Scientist: The target is P2X purinoceptor 7-like from Aplocheiloidei, possibly a single domain: MPEAAAAETMEDRMAPVSEWCTCGHCSSLSPVENVCCRETPKVMNRCEQVGVYTCITDHPGFQLVALNPYVLQAVYGTYVQLFGEMPETMLNSRYRHLAYRNVVRWCWGYLGQHIRVVIPSCIVTRIRQEFPEDGLYRGFLPPLHF

The starting antibody Fv, numbered sequentially along each chain, is: VH: QVQLQESGPGLVAPSQSLSITCTVSGFSLRSYIMNWVRQPPGKGLEWLGMINRFGLKSYNSALKSRLSISKDNSKSQVFLKMNSLHTDDTARYYCARNRGTSLKYWGQGTTLTVSS VL: DIVLTQSPASLSASVGETVTITCRASGNIGNDLAWYQQKQGKSPQLLVYSASNLADGVPSRFSGSGSGTQYSLKINSLQPEDFGSYYCQHLRYLYITFGGGTKLEIK

Co-folded model of the target and the binder:
């Protein structure tokens, strides 16, 4: 647990994206989550392997790992085998969850139960753009499934 | 107001170690990337290394074996240590803060002379 | 590794002239290039970021341009305060590269 931030100032939590983003695709989410892919060694290793020097979201593998619904459907099968069906009723929420898991496994590999990583805000933003929040899937909208 | 100030020993003998402190004010080291840059007399700028907001460090590959960068967020200080000094390490040493991919804020620098 | 090659290494010009300094990258840097001015005995000061954006307080007689591997800093109608050294800079991943510098001297 981080120590209570008695010395933390309001500016520590409010730095604009333009001050810390070096990949060009980050968004402000929260002080803890405001992380650039270029600050994240495991993510940068993937970029270096293929000579991508801007953002991980420009990596050709990112389209497959995080944004491909057929890949996410296949991964869901394994997820269900290990953890049971997700309680989510909305398809995009399931896809976002699986995309986050795929990116973590792609860049960090297997992590222990108590090891958490912060997913860079550029990754989160791009996944949210592909699978937007869908609080209105009712009636004549596409069927929800798990 | 953003301020950066370097302080160091001024004169050091060869083979010994350098310690330079950058004291910052007007911002939190938890929110910005900090860099060390040096400039030998009459020469260009040479980047030495950085420490990011979360303590991740990187170094100039030619100097990596001799460099150590650390910080203390609560004291608003960034530290540069360089071992096994040579006379070629005589330079003005700057700390600088990023704005995105550029270095917007610089200290005035502190001069290190390495001489017998 | 990206190498930044500045030219010319030194340049003499008169007040009122227009000069151009170039910075060539050994690979595509995606407009991620900054320019700095350093007056004698002073710290470097940011002039241009992202290839073409003027930093706050920089006179409009300065302009940056370029793309890919070729970048330029243009100074229109030189003033006495413009003499000094100029450096280009790129950030790749976790490390910074500076160009070798261009010294701009009064003729």
């Amino acid at each position: 647990m981080p120590e209570a931030a008695a010395a933390e100032t309001m500016e520590d939590r409010m730095a604009p994206v333009s001050e810390w983003c070096t990949c060009g695709h980050c968004s402000s989410l929260s002080p803890v989550e405001n992380v650039c892919c270029r600050e994240t060694p495991k993510v940068m290793n993937r970029c270096e392997q293929v000579g991508v020097y801007t953002c991980i979201t420009d990596h050709p593998g990112f389209q497959l790992v995080a944004l491909n619904p057929y890949v996410l459907q296949a991964v869901y099968g394994t997820y269900v085998q290990l953890f049971g069906e997700m309680p989510e009723t909305m398809l995009n929420s399931r896809y976002r969850h699986l995309a986050y898991r795929n990116v973590v496994r792609w860049c960090w590999g297997y992590l222990g139960q108590h090891i958490r990583v912060v997913i860079p805000s550029c990754i989160v933003t791009r996944i949210r753009q592909e699978f937007p929040e869908d609080g209105l899937y009712r009636g004549f909208l596409p069927p929800l499934h798990f | 107001q953003v301020q950066l100030q370097e302080s160091g020993p001024g004169l050091v003998a060869p083979s010994q170690s350098l310690s330079i402190t950058c004291t910052v004010s007007g911002f939190s080291l938890r929110s910005y990337i900090m860099n060390w840059v040096r400039q030998p007399p009459g020469k260009g700028l040479e980047w030495l290394g950085m420490i990011n907001r979360f303590g991740l460090k990187s170094y100039n590959s030619a100097l990596k074996s001799r460099l150590s960068i650390s910080k203390d967020n609560s004291k608003s200080q960034v530290f540069l240590k360089m071992n096994s000094l040579h006379t070629d390490d005589t330079a003005r040493y700057y700390c600088a803060r990023n704005r995105g991919t550029s270095l917007k804020y610089w200290g005035q620098g502190t001069t290190l002379t390495v001489s017998s | 590794d990206i190498v930044l090659t500045q030219s010319p290494a030194s340049l003499s010009a008169s007040v009122g002239e227009t000069v151009t300094i170039t910075c060539r990258a050994s690979g595509n840097i995606g407009n991620d290039l900054a320019w700095y001015q350093q007056k004698q005995g002073k710290s470097p000061q940011l002039l241009v970021y992202s290839a073409s954006n003027l930093a706050d307080g920089v006179p409009s007689r300065f302009s940056g341009s370029g793309s890919g591997t070729q970048y330029s800093l243009k100074i229109n109608s030189l003033q006495p305060e413009d003499f000094g050294s100029y450096y280009c800079q790129h950030l790749r991943y976790l490390y910074i590269t500076f160009g070798g510098g261009t010294k701009l001297e009064i003729k």

How does it sit?

Colleague: Heavy R53 forms a salt bridge with target E39, and heavy R97 and R99 with target E19. Heavy F54 lies against target V35 and E39, and light Y93 against target M44, E48 and Y53. All structures and binding effects here are computed, not measured.

Scientist: Is heavy Y to V at position 32 beneficial, detrimental or neutral?

Colleague: Beneficial, by prediction, so it becomes the working design. Valine gives up tyrosine's packing on target A15 and E19, and hydrogen bonds from heavy S31 and G100 to the backbone of target D12 and E19 also go. These losses don't explain the gain.

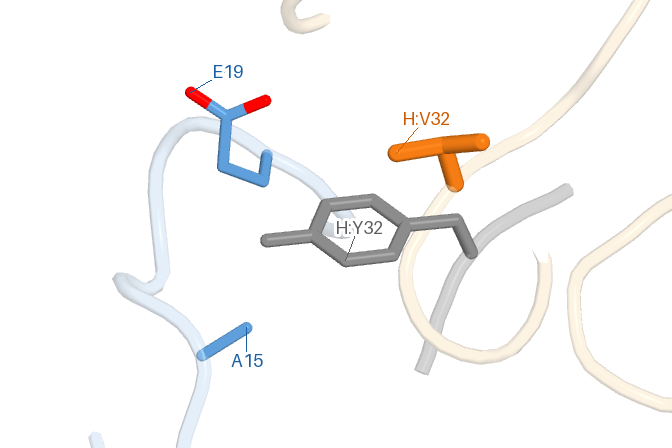
Heavy Y to V at 32 near target A15 and E19, with the old side chain gray, the new orange and target residues blue. Each close-up shows one of several predicted models, with close polar atoms joined by dashes; the discussion ignores those that don't recur across predictions.

Scientist: Do heavy F to D at 54, light L to D at 91 and light R to V at 92 together hurt binding?

Colleague: Yes, predicted binding falls sharply, with no reliable pose. The original residues touch target R13, V35, E39, T22 and Y53. Aspartate near target E39 may be repelled, but the substitutions aren't separable.

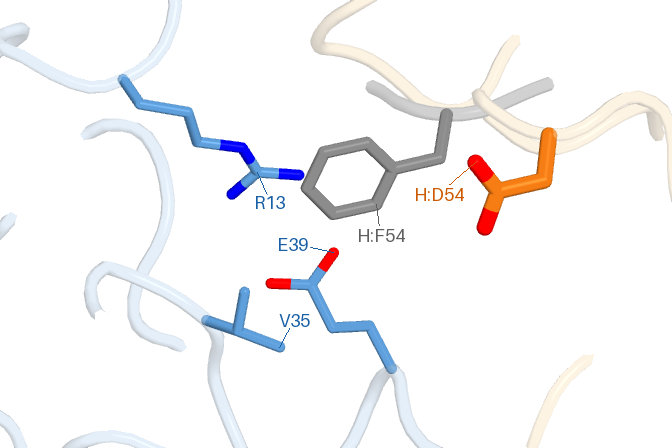
Heavy F to D at 54, with target R13, V35 and E39.

Scientist: Would heavy L to Q at 56 hurt the grip?

Colleague: Yes, it is expected to weaken it. Leucine's nonpolar contact with target P41 may matter in this design, though the variant's placement is too uncertain to tell.

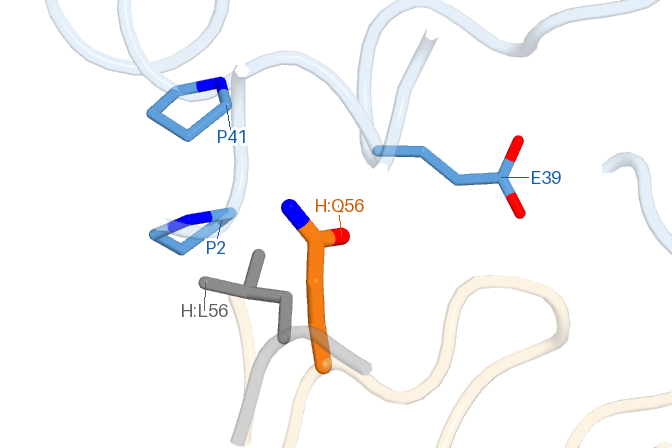
Heavy L to Q at 56, with target P2, E39 and P41.

Scientist: Tell me what heavy R to H at 30, G to V at 100 and T to Y at 101 do to affinity.

Colleague: They greatly lower predicted affinity, and no dependable pose emerges. Heavy R30 pairs with target D12, G100 bonds backbone to backbone with target S18, and T101 touches target T22. Lost charge or added bulk could be responsible.

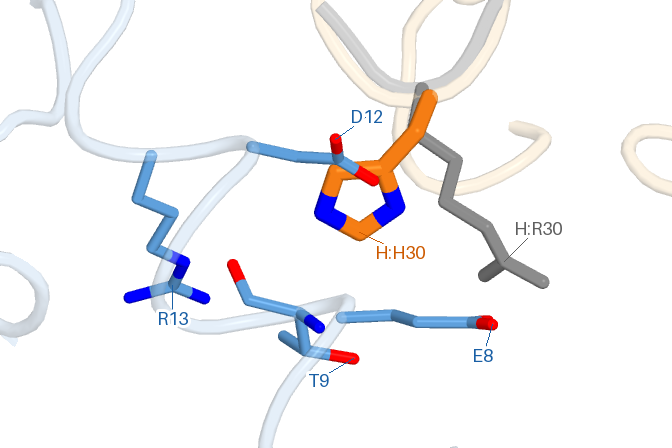
Heavy R to H at 30, overlaid on the earlier pose, with target E8, T9, D12 and R13.

Scientist: Does heavy F to I at 54, with light R to E at 92, Y to H at 93 and L to N at 94, sacrifice strength?

Colleague: Yes, a great deal in the model, which cannot place it reliably. Heavy F54 and light Y93 both pack against the target, and light 92 reverses charge beside target Y53, so there are several suspects.

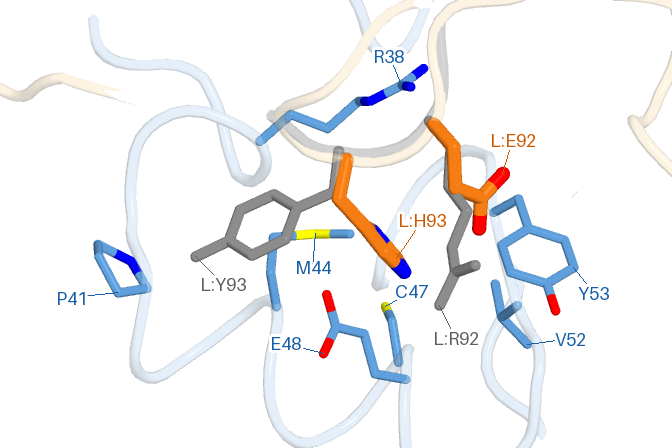
Light Y to H at 93 and R to E at 92, overlaid on the earlier pose, with target R38, P41, M44, C47, E48, V52 and Y53.

Scientist: Is light L to N at 94 deleterious alone?

Colleague: No, it is predicted to be advantageous and joins the working design. Leucine only grazes target R38, whereas asparagine packs on target M44, perhaps fitting better for being smaller and polar. Light N28 gains a backbone hydrogen bond to target Y53, while light L91 leaves target T22.

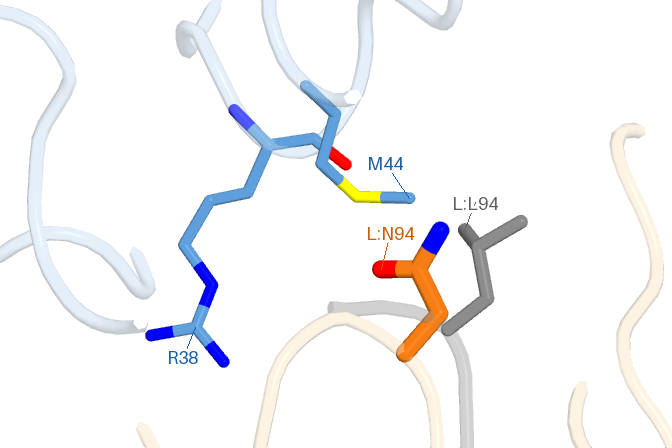
Light L to N at 94, with target R38 and M44.

Scientist: How would you label heavy S to T at 31 and T to S at 101, with light Y to L at 95 and I to W at 96?

Colleague: Beneficial in the model, and all four carry forward. Heavy T31 turns glancing contacts into packing on target D12 and A15 and a hydrogen bond to target E19, as suits a hydroxyl with an added methyl. Heavy S101 eases off target T22, and neither light position makes lasting contact. At target E19, heavy V32 and N98 engage while heavy R99 loses its salt bridge. No one substitution can take the credit.

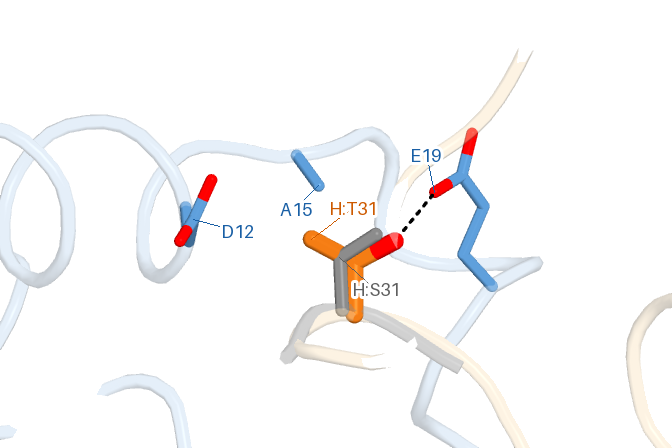
Heavy S to T at 31, with target D12, A15 and E19.

Scientist: Does heavy R to N at 30 hurt binding?

Colleague: Yes, predicted binding drops. Asparagine still touches target D12 and adds a hydrogen bond, but heavy L56 slips off target P41. A long, positive side chain probably suits this acidic helix better.

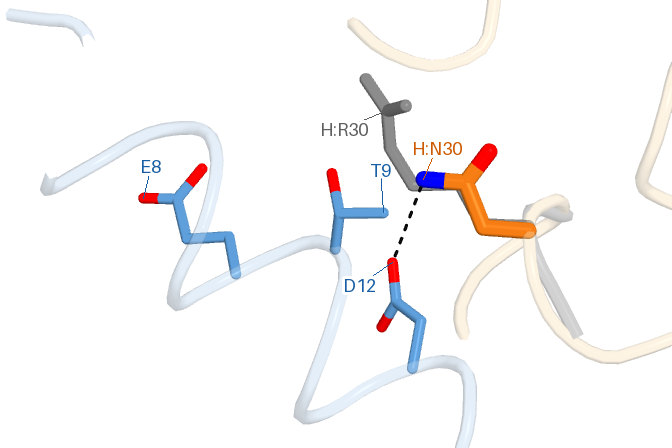
Heavy R to N at 30, with target E8, T9 and D12.

Scientist: Would heavy V to Y at 32 and F to Y at 54, with light R to M at 92 and N to Y at 94, hurt the grip?

Colleague: Yes, the predicted grip is far weaker, with no trustworthy pose. Heavy V32 touches target E19, and light N94 now bonds to the backbone of target R38. Tyrosines could crowd either spot, though the other substitutions may contribute.

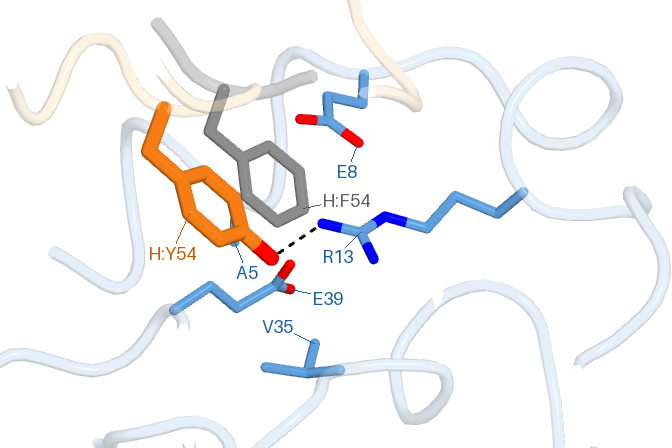
Heavy F to Y at 54, with target A5, E8, R13, V35 and E39.

Scientist: What does light I to L at 29 do to affinity?

Colleague: It leaves predicted affinity about the same and isn't kept. A backbone hydrogen bond to target Y53 fades to a faint contact, apparently at little cost.

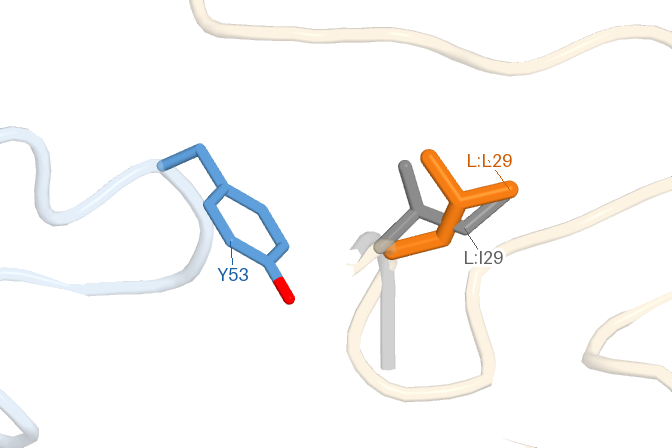
Light I to L at 29, with target Y53.

Scientist: Does heavy L to Q at 56, with light I to L at 29 and D to T at 32, sacrifice strength?

Colleague: No, predicted strength improves, making this the working design. Heavy Q56 trades target P41 for packing on target E39 and a hydrogen bond to its backbone, which leucine's side chain cannot form. Light L29 and T32 just brush target T54, and light Y93 loses a bond to target V52. Glutamine hurts alone in the earlier design, so its value seems to depend on context.

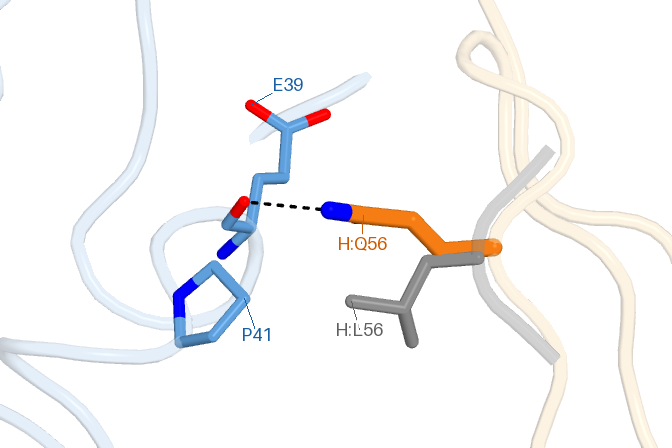
Heavy L to Q at 56, with target E39 and P41.

Scientist: Are heavy I to L at 33, N to W at 52, R to P at 53 and F to L at 54 deleterious?

Colleague: Yes, severely so by prediction, and the pose is unresolved. Heavy I33 and N52 make slight contact, but heavy R53 packs on target W20, bonds to the backbone of target N34 and pairs with target E39. Proline cannot supply that polar chemistry, a plausible cause among several.

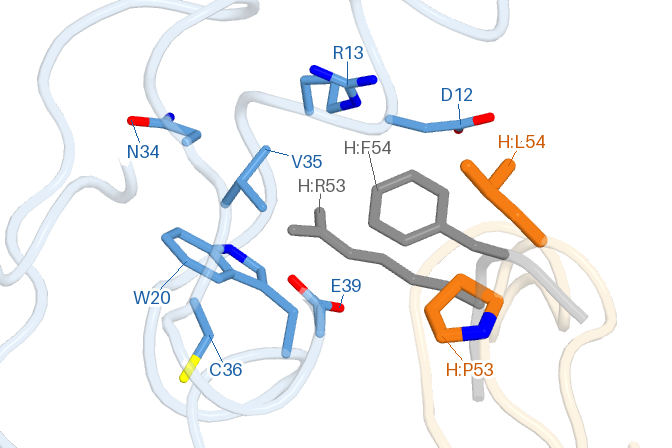
Heavy R to P at 53 and F to L at 54, overlaid on the earlier pose, with target D12, R13, W20, N34, V35, C36 and E39.

Scientist: Which label fits heavy R to Y at 30 and S to T at 101, with light N to A at 94?

Colleague: Strongly detrimental, as modelled, with no credible pose. Tyrosine cannot keep heavy R30's salt bridges to target E8 and D12, and alanine lacks light N94's amide near target R38. Either might matter.

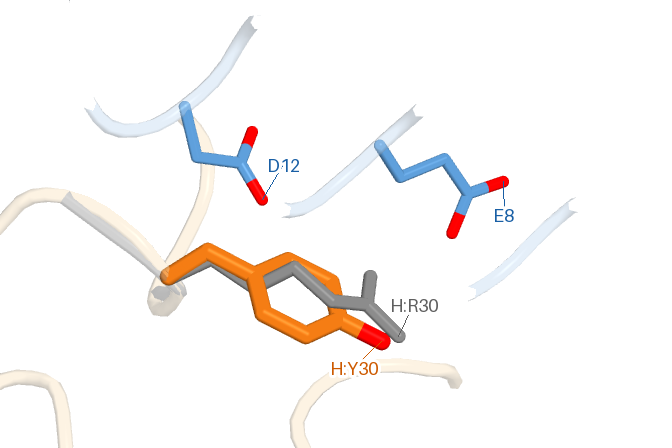
Heavy R to Y at 30, overlaid on the earlier pose, with target E8 and D12.

Scientist: Do heavy R to I at 30 and G to Q at 100, with light Y to R at 93, hurt binding?

Colleague: Yes, predicted binding is much worse and the placement uncertain. Those salt bridges are again impossible, glutamine may crowd target S18, and arginine replaces a ring resting on target M44, C47, E48 and V52. The shares of blame are unknown.

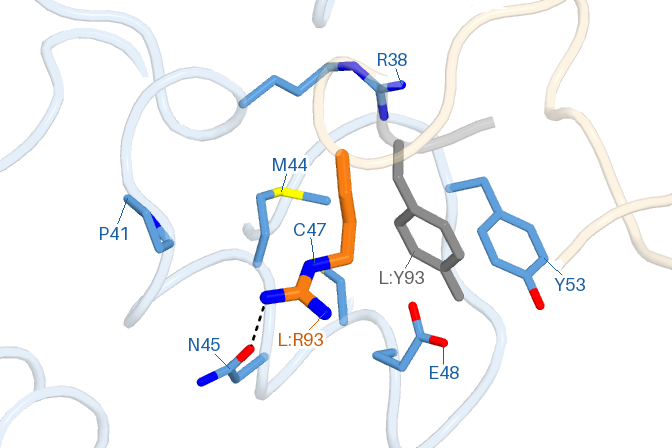
Light Y to R at 93, with target R38, P41, M44, N45, C47, E48 and Y53.

Scientist: Would heavy F to I at 54 alone hurt the grip?

Colleague: Yes, it is expected to loosen it. Phenylalanine spans target R13, V35 and E39, while isoleucine only skims E39. The broad ring seems to matter beyond being hydrophobic.

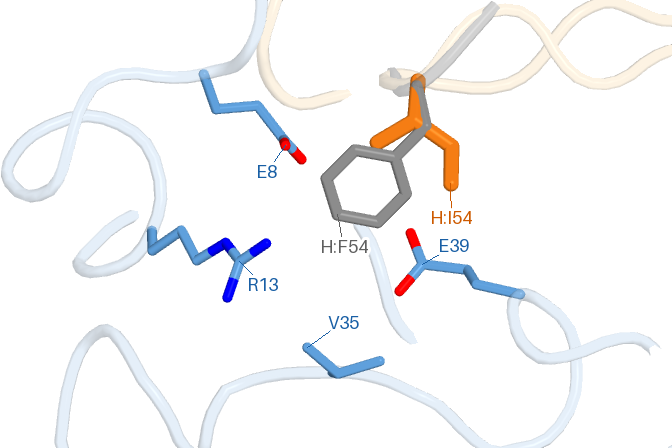
Heavy F to I at 54, with target E8, R13, V35 and E39.

Scientist: What does light Y to L at 93 do to affinity?

Colleague: Predicted affinity is essentially unchanged, so tyrosine stays. Leucine keeps target M44 and E48, exchanges C47 and V52 for Y53, and bonds through its backbone to target R38. A ring appears optional here.

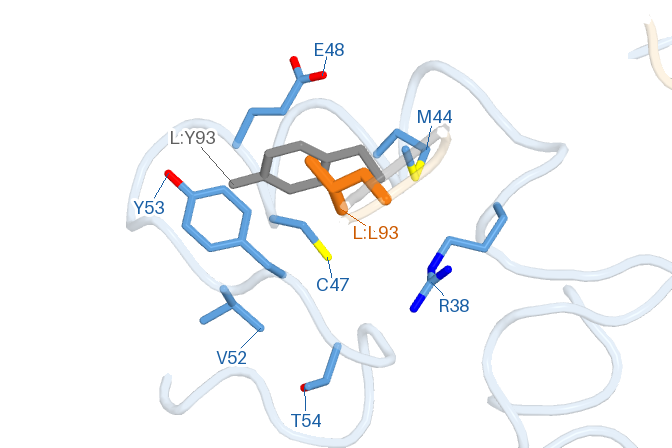
Light Y to L at 93, with target R38, M44, C47, E48, V52, Y53 and T54.

Scientist: Which design is best overall?

Colleague: The working design, with heavy T31, V32, Q56 and S101 and light L29, T32, N94, L95 and W96. It has a confidently modelled interface and far better predicted binding than the start: VH: QVQLQESGPGLVAPSQSLSITCTVSGFSLRTVIMNWVRQPPGKGLEWLGMINRFGQKSYNSALKSRLSISKDNSKSQVFLKMNSLHTDDTARYYCARNRGSSLKYWGQGTTLTVSS VL: DIVLTQSPASLSASVGETVTITCRASGNLGNTLAWYQQKQGKSPQLLVYSASNLADGVPSRFSGSGSGTQYSLKINSLQPEDFGSYYCQHLRYNLWTFGGGTKLEIK

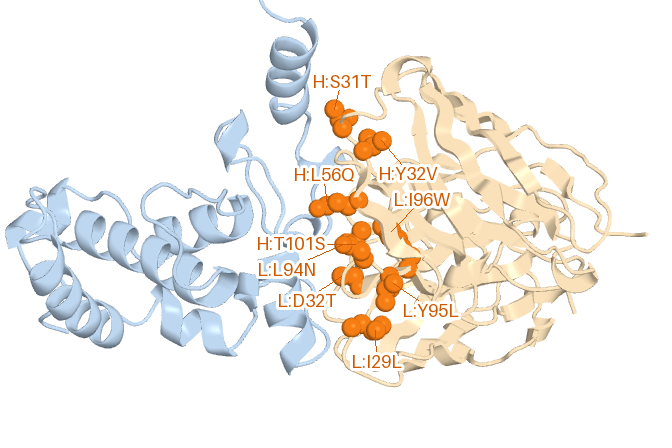
The final complex, with the target pale blue, the binder pale orange and side chains differing from the start as orange spheres.

Scientist: What does this target want from a binder?

Colleague: The predictions favor arginine at heavy 30 for target E8 and D12, phenylalanine at heavy 54 across target R13, V35 and E39, valine over tyrosine at heavy 32, and asparagine over leucine at light 94. Light 93 accepts tyrosine or leucine against target M44 and E48. Heavy T31 and Q56 offer hydrogen bonds to target E19 and E39, but are favored only in combinations. Heavy R53 and G100 look worth keeping, though neither is changed alone. Avoid removing the charge at heavy 30 or the ring at heavy 54, and be wary of replacing several well-seated residues at once.